Scientist: A tryptophan in a loop of lactoylglutathione lyase stands out at the site where our 77-residue minibinder is modelled. Here are the sequences.

Target: MLLRLEHANITVTDVDAAKRFLKIAFPEFKVRGSGTTENEEYTKRWEHFGTDERYLALEMLDPPGATDRKPYRDPGVNHIGFVVGDLPALRDRLMAAGYWAGDLREEGEGPARLRSYIFDDLGMEWEFVQYLTEDVEKMNVYEP

Starting binder: MPKLSRAEQFAKLDEARRRHPGRVVSLLRVVEREDRGDPDAERSAPSDATLEQVAAAFGLADIGGLFDLLREYRAAQ

Colleague: That is the target's Trp100, which the binder's Arg23, Leu27, Pro46, Thr50 and Val54 surround. Every structure and outcome here is computed, and none rests on a binding measurement.

Scientist: Each trial edits the working design, initially the starting binder. What does Gly22→Phe + Ser47→Arg do?

Colleague: Predicted affinity decreases sharply. Gly22 in helix 2 and Ser47 in a loop make backbone hydrogen bonds to the target's Asp121 and Ala101, respectively. The variant has no reliable placement; either larger side chain might crowd these close approaches.

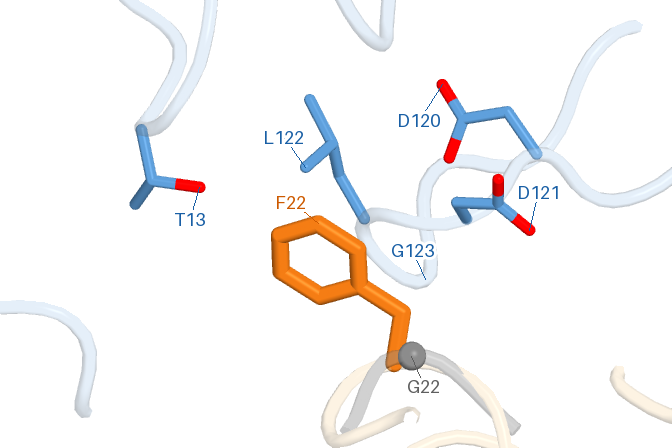
Gly22→Phe overlaid on the earlier pose near Asp121 and Leu122, with the old side chain gray, the new one orange and target residues blue. The close-ups each come from a single predicted structure, whose polar contacts are dashed; some don't hold up in repeat predictions, and the text doesn't count them.

Scientist: And Ser26→Ile + Leu27→Pro + Asp38→Thr?

Colleague: That is expected to be a much weaker binder, with no dependable pose. Originally, Leu27 rests against the target's Trp100, while Ser26 and Asp38 only graze the target. Proline could disrupt helix 2, though the edits cannot be separated.

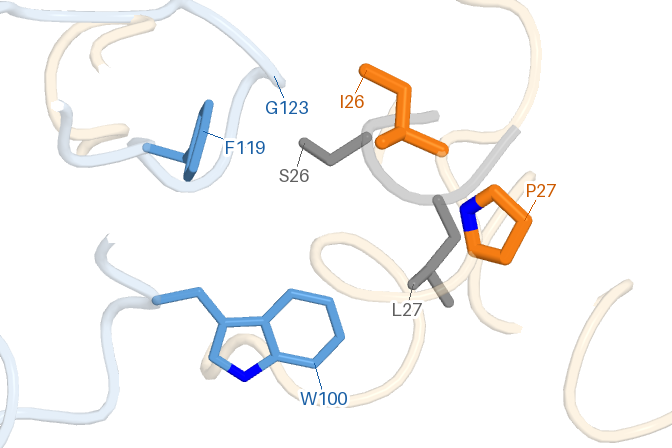
Ser26→Ile + Leu27→Pro overlaid on the earlier pose by target Trp100, Phe119 and Gly123.

Scientist: How about Gly22→His + Leu27→Ala?

Colleague: It underperforms badly in silico, and its docking is uncertain. Histidine adds bulk beside the target's Asp121, and alanine offers less hydrophobic surface to its Trp100. Either could be costly.

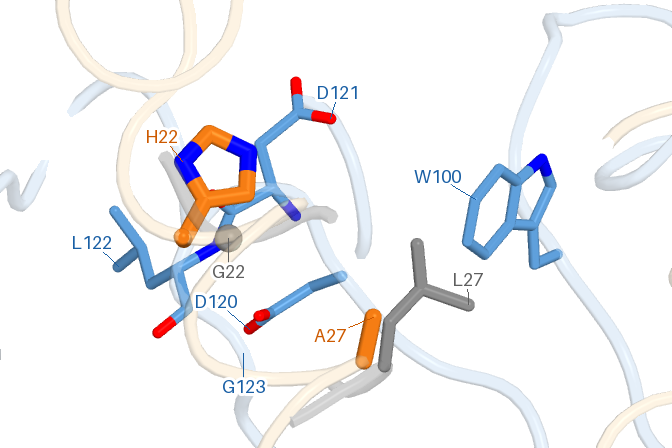
Gly22→His + Leu27→Ala overlaid on the earlier pose by target Trp100 and Asp121.

Scientist: What about Arg23→Gln + Asp38→Glu?

Colleague: The pair is expected to hurt greatly, and no convincing complex emerges. Arg23 in helix 2 lies against the target's Trp100 and hydrogen-bonds to its Gly98 backbone. Shorter glutamine may not manage both, but Glu38 could also be responsible.

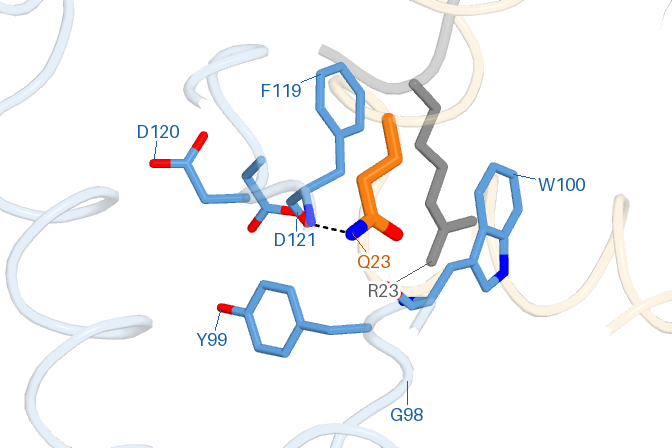
Arg23→Gln near target Gly98 and Trp100.

Scientist: Ser47→Asp by itself?

Colleague: Predicted affinity is essentially unchanged, so Ser47 stays. Aspartate keeps the backbone bond to the target's Ala101 and gains a salt bridge to its Arg91, but sits near its negative Asp103. The binder's Ser44 also loses its bond to target Glu125. Gains and losses may cancel.

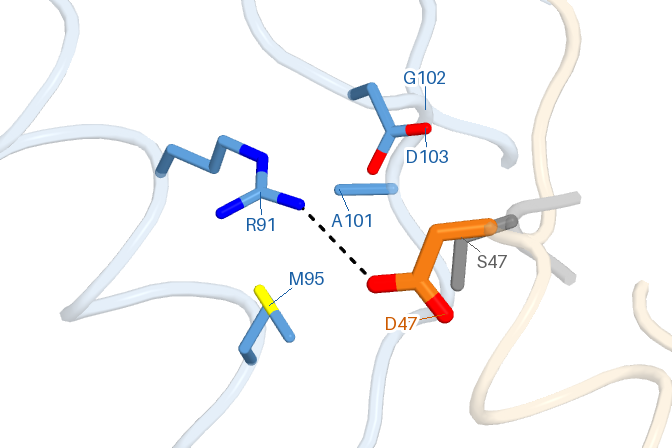
Ser47→Asp among target Arg91, Ala101 and Asp103.

Scientist: What happens with Arg36→Lys?

Colleague: It is expected to be a weaker binder, without a trustworthy pose. Arg36 in helix 2 hydrogen-bonds to the target's Tyr72 backbone and leans on its Arg73 despite their like charges. Lysine keeps the charge, so arginine's reach and flat hydrogen-bonding group probably matter.

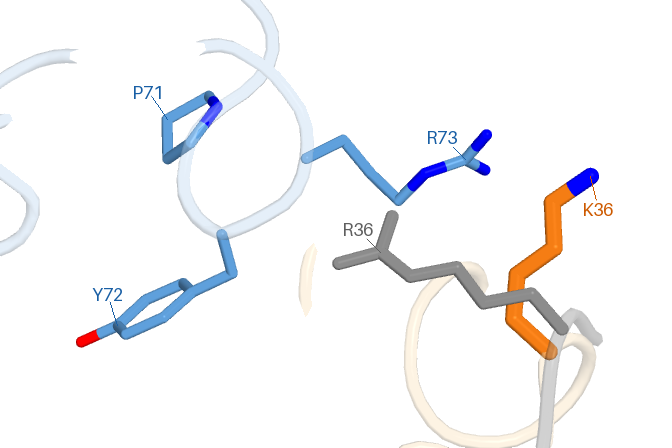
Arg36→Lys beside target Pro71, Tyr72 and Arg73.

Scientist: And Asp38→Arg?

Colleague: Predicted affinity decreases. Asp38 sits in a loop and just brushes the target's Tyr72, which is too little contact to explain the result. The variant cannot be placed with confidence.

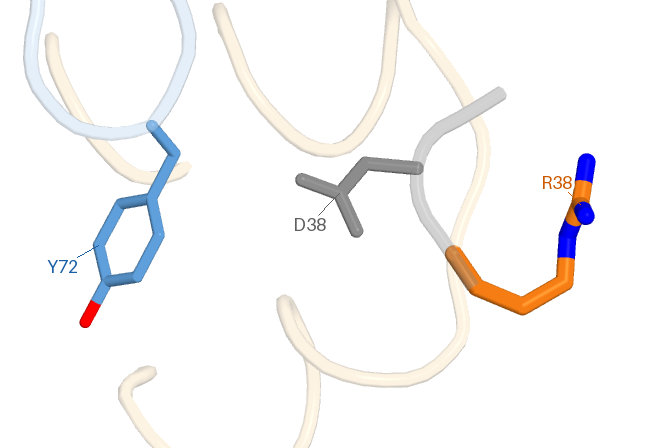
Asp38→Arg near target Tyr72.

Scientist: How does Arg29→Ile fare?

Colleague: It outperforms in silico and becomes the working design. From helix 2, isoleucine keeps arginine's packing against the target's Pro71 and Phe119 while giving up a hydrogen bond to its Gly123 backbone. This nonpolar patch may suit a compact hydrophobic side chain better than a long, charged one.

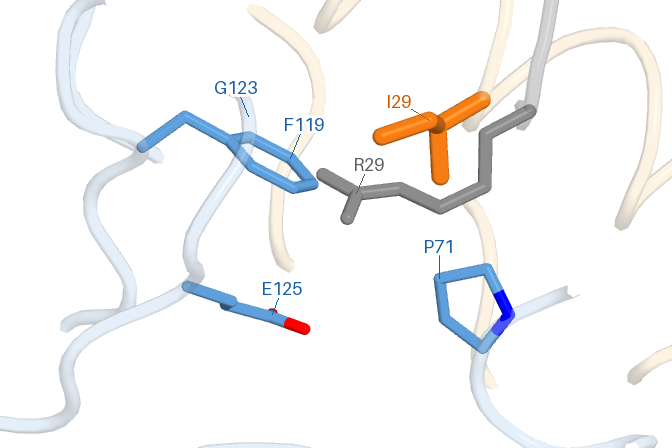
Arg29→Ile by target Pro71, Phe119 and Gly123.

Scientist: What of His20→Phe + Val30→Ile + Glu42→Ala?

Colleague: Predicted affinity increases greatly, and all three carry forward. The loop's Phe20 now skims the target's Gly98, Ile30 loses valine's faint touch on its Phe119, and position 42 in helix 3 still has no lasting contact. The binder's Arg43 gains a hydrogen bond to target His79. The benefit may be indirect, and no single edit can be credited.

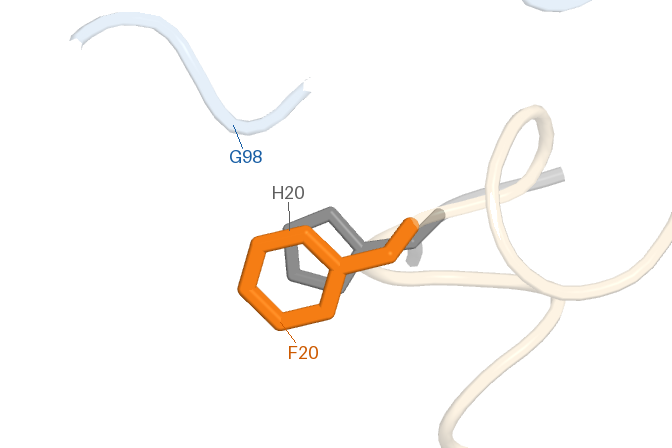
His20→Phe near target Gly98.

Scientist: Then Gly22→Val + Ile29→Arg + Arg43→Leu?

Colleague: These are expected to hurt severely, leaving the pose unresolved. Arg43 in helix 3 hydrogen-bonds to the target's Tyr72, His79 and Tyr117 and forms a salt bridge with its Glu125, none of which leucine's side chain can do. Enlarging Gly22 and undoing Ile29 may add to the loss.

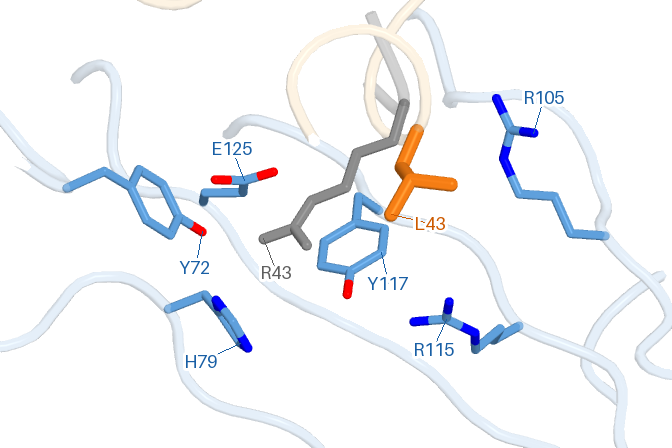
Arg43→Leu among target Tyr72, His79, Tyr117 and Glu125.

Scientist: And Pro21→Thr + Ile29→Val + Arg36→Gln?

Colleague: The variant underperforms by a wide margin in silico. The pose shifts, and Thr21 loses proline's packing on the target's Asp121. Val29 still meets target Phe119, while Gln36 keeps the bond to target Tyr72 but not Pro71. The binder's Gly22 and Arg43 also lose hydrogen bonds, suggesting a disturbance across the interface.

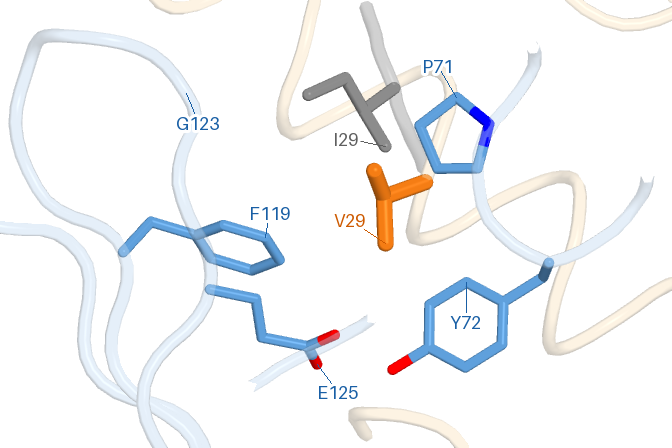
Ile29→Val by target Pro71, Tyr72 and Phe119.

Scientist: What does Leu27→Met + Arg36→Asp give?

Colleague: A much weaker binder is expected. Methionine lies against the target's Trp100 as leucine does. Asp36 forms a salt bridge with target Arg73 but loses arginine's bonds to the backbone of Pro71 and Tyr72, possibly a poor trade.

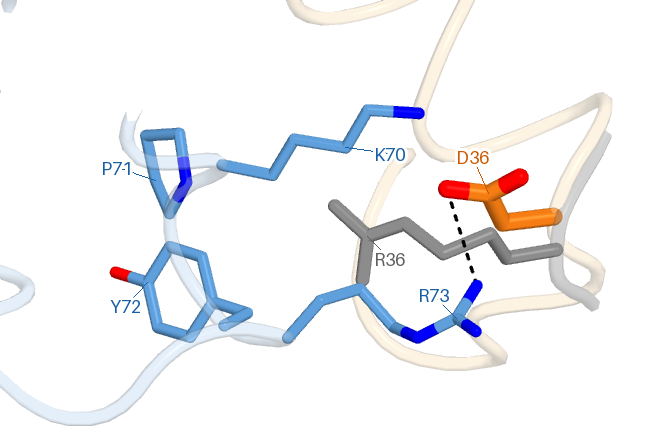
Arg36→Asp beside target Pro71, Tyr72 and Arg73.

Scientist: And Lys3→Arg + Leu27→Met?

Colleague: This pair is expected to help, and both join the working design. Position 3, in a loop, has no stable target contact either way, and Met27 keeps the packing on target Trp100, so contacts don't explain the gain. It does point to Asp36 as the previous trial's likely problem.

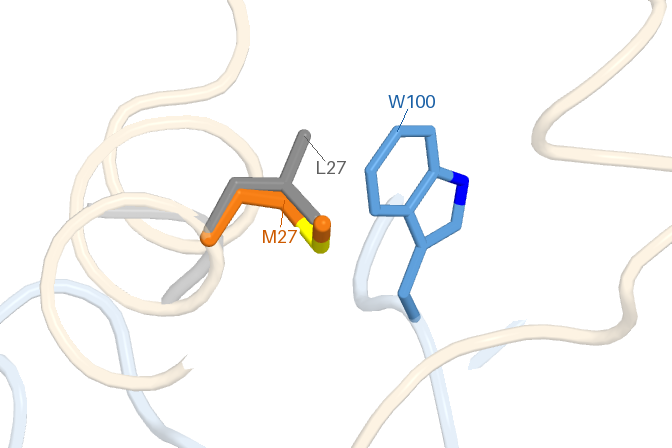
Leu27→Met against target Trp100.

Scientist: How about Val54→Ala?

Colleague: Predicted affinity stays about level, and Val54 remains. Alanine still reaches the target's Trp100 from helix 4, so the extra bulk seems dispensable.

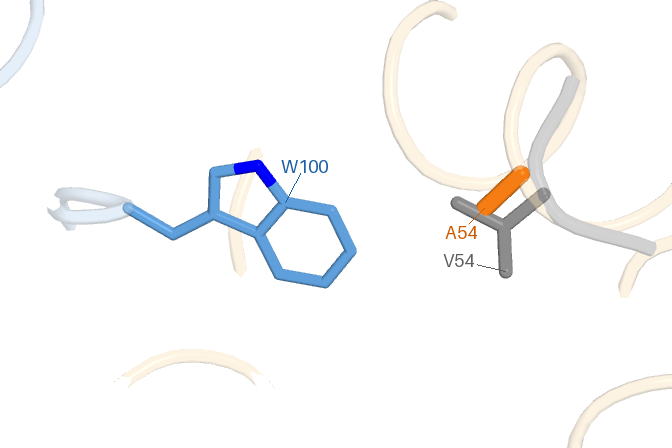
Val54→Ala against target Trp100.

Scientist: What about Glu32→Lys + Arg36→Asp + Phe58→Leu?

Colleague: Predicted affinity decreases steeply. Lys32 in helix 2 loses glutamate's light contact with the target's Lys70. Asp36 makes a backbone hydrogen bond to target Arg73 in place of the bonds to Pro71 and Tyr72. Position 58 in helix 4 has no persistent target contact before or after.

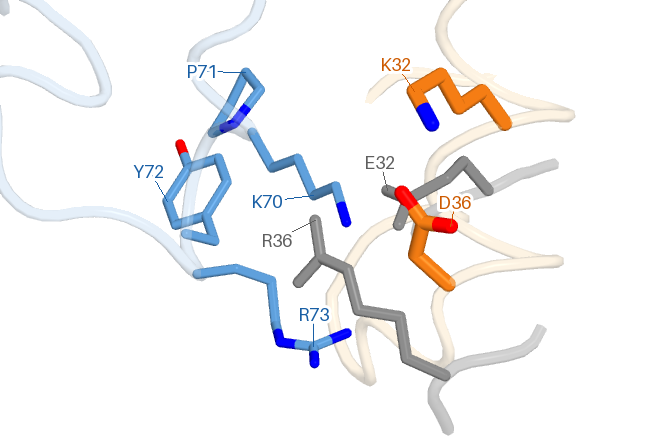
Arg36→Asp + Glu32→Lys near target Lys70, Tyr72 and Arg73.

Scientist: And Val25→Ala + Ile29→Tyr + Glu32→Lys?

Colleague: It underperforms heavily in silico, with no credible pose. Val25 in helix 2 only grazes target residues Asp121 to Gly123, whereas Ile29 fits against target Phe119 and Gly123. Tyrosine may be too large there, but the other edits could contribute.

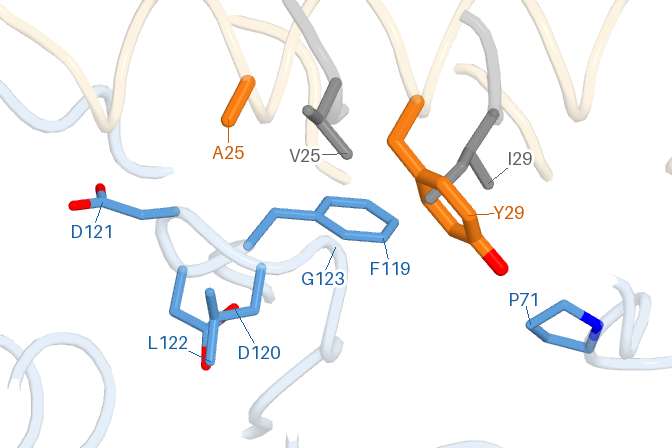
Ile29→Tyr + Val25→Ala by target Phe119, Asp121 and Gly123.

Scientist: What about just Glu32→Lys + Arg36→Asp?

Colleague: They are expected to hurt substantially, even with Phe58 intact. Lys32 holds no regular target contact, and Asp36 scarcely reaches the target's Arg73, with the backbone bonds to Pro71 and Tyr72 gone.

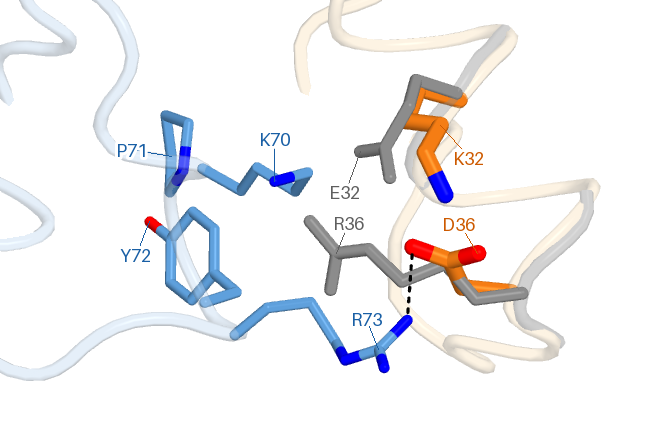
Arg36→Asp + Glu32→Lys beside target Lys70, Pro71 and Arg73.

Scientist: And Arg36→Asp + Phe58→Leu?

Colleague: This is expected to be a far weaker binder, despite salt bridges from Asp36 to target Arg73 and from Glu32 to target Lys70. Leu58 still makes no lasting target contact. Asp36 is never tested alone, but its recurring poor showing suggests that charge pairing cannot replace arginine's hold on the target's backbone.

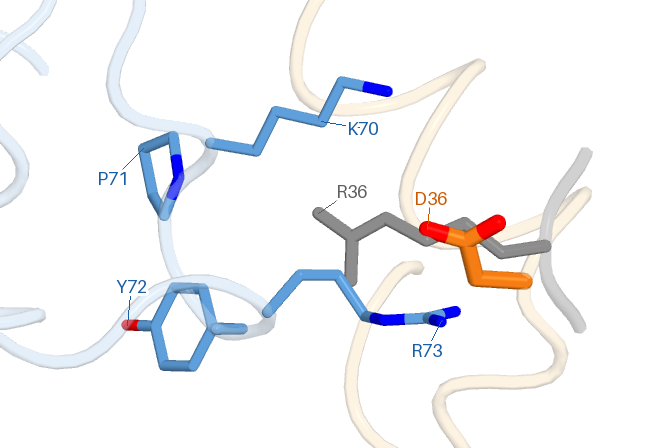
Arg36→Asp near target Pro71, Tyr72 and Arg73.

Scientist: Which design comes out best overall?

Colleague: The one carrying Lys3→Arg + His20→Phe + Leu27→Met + Arg29→Ile + Val30→Ile + Glu42→Ala. It far outperforms the starting binder in silico, with a confidently predicted interface.

Its sequence is: MPRLSRAEQFAKLDEARRRFPGRVVSMLIIVEREDRGDPDAARSAPSDATLEQVAAAFGLADIGGLFDLLREYRAAQ

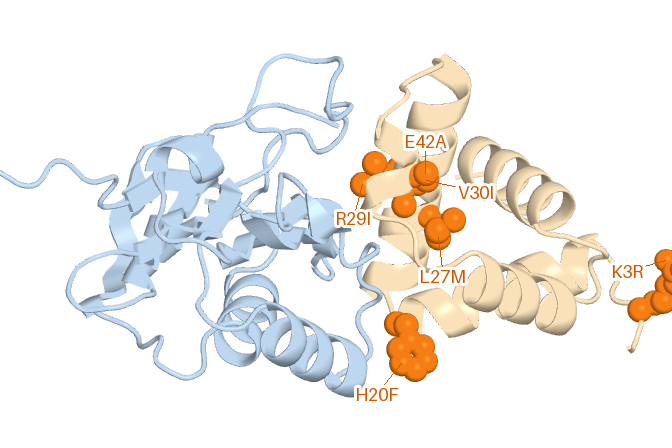
The whole final complex, with the target pale blue, the binder pale orange and side chains that differ from the start as orange spheres.

Scientist: So what does this target want from a binder?

Colleague: The predictions favor largely nonpolar packing around the target's Trp100, supplied by the binder's Met27, Pro46, Thr50 and Val54 or Ala54, together with Arg23, which also bonds to the target's Gly98 backbone. Against the target's Phe119, they favor isoleucine over arginine at binder position 29.

They also favor arginine at binder position 36, for the target's Pro71 and Tyr72 backbone, and at 43, for its Tyr72, His79, Tyr117 and Glu125. Glycine at 22 appears to suit the close approach to target Asp121, although the evidence for 22, 23 and 43 comes from combined edits. Phe20, Ile30 and Ala42 are favored as a set.

The things to avoid, by these predictions, are lysine or aspartate at 36, arginine at 38, and probably bulk at 22 or proline at 27. A new salt bridge alone is no reason to expect tighter binding.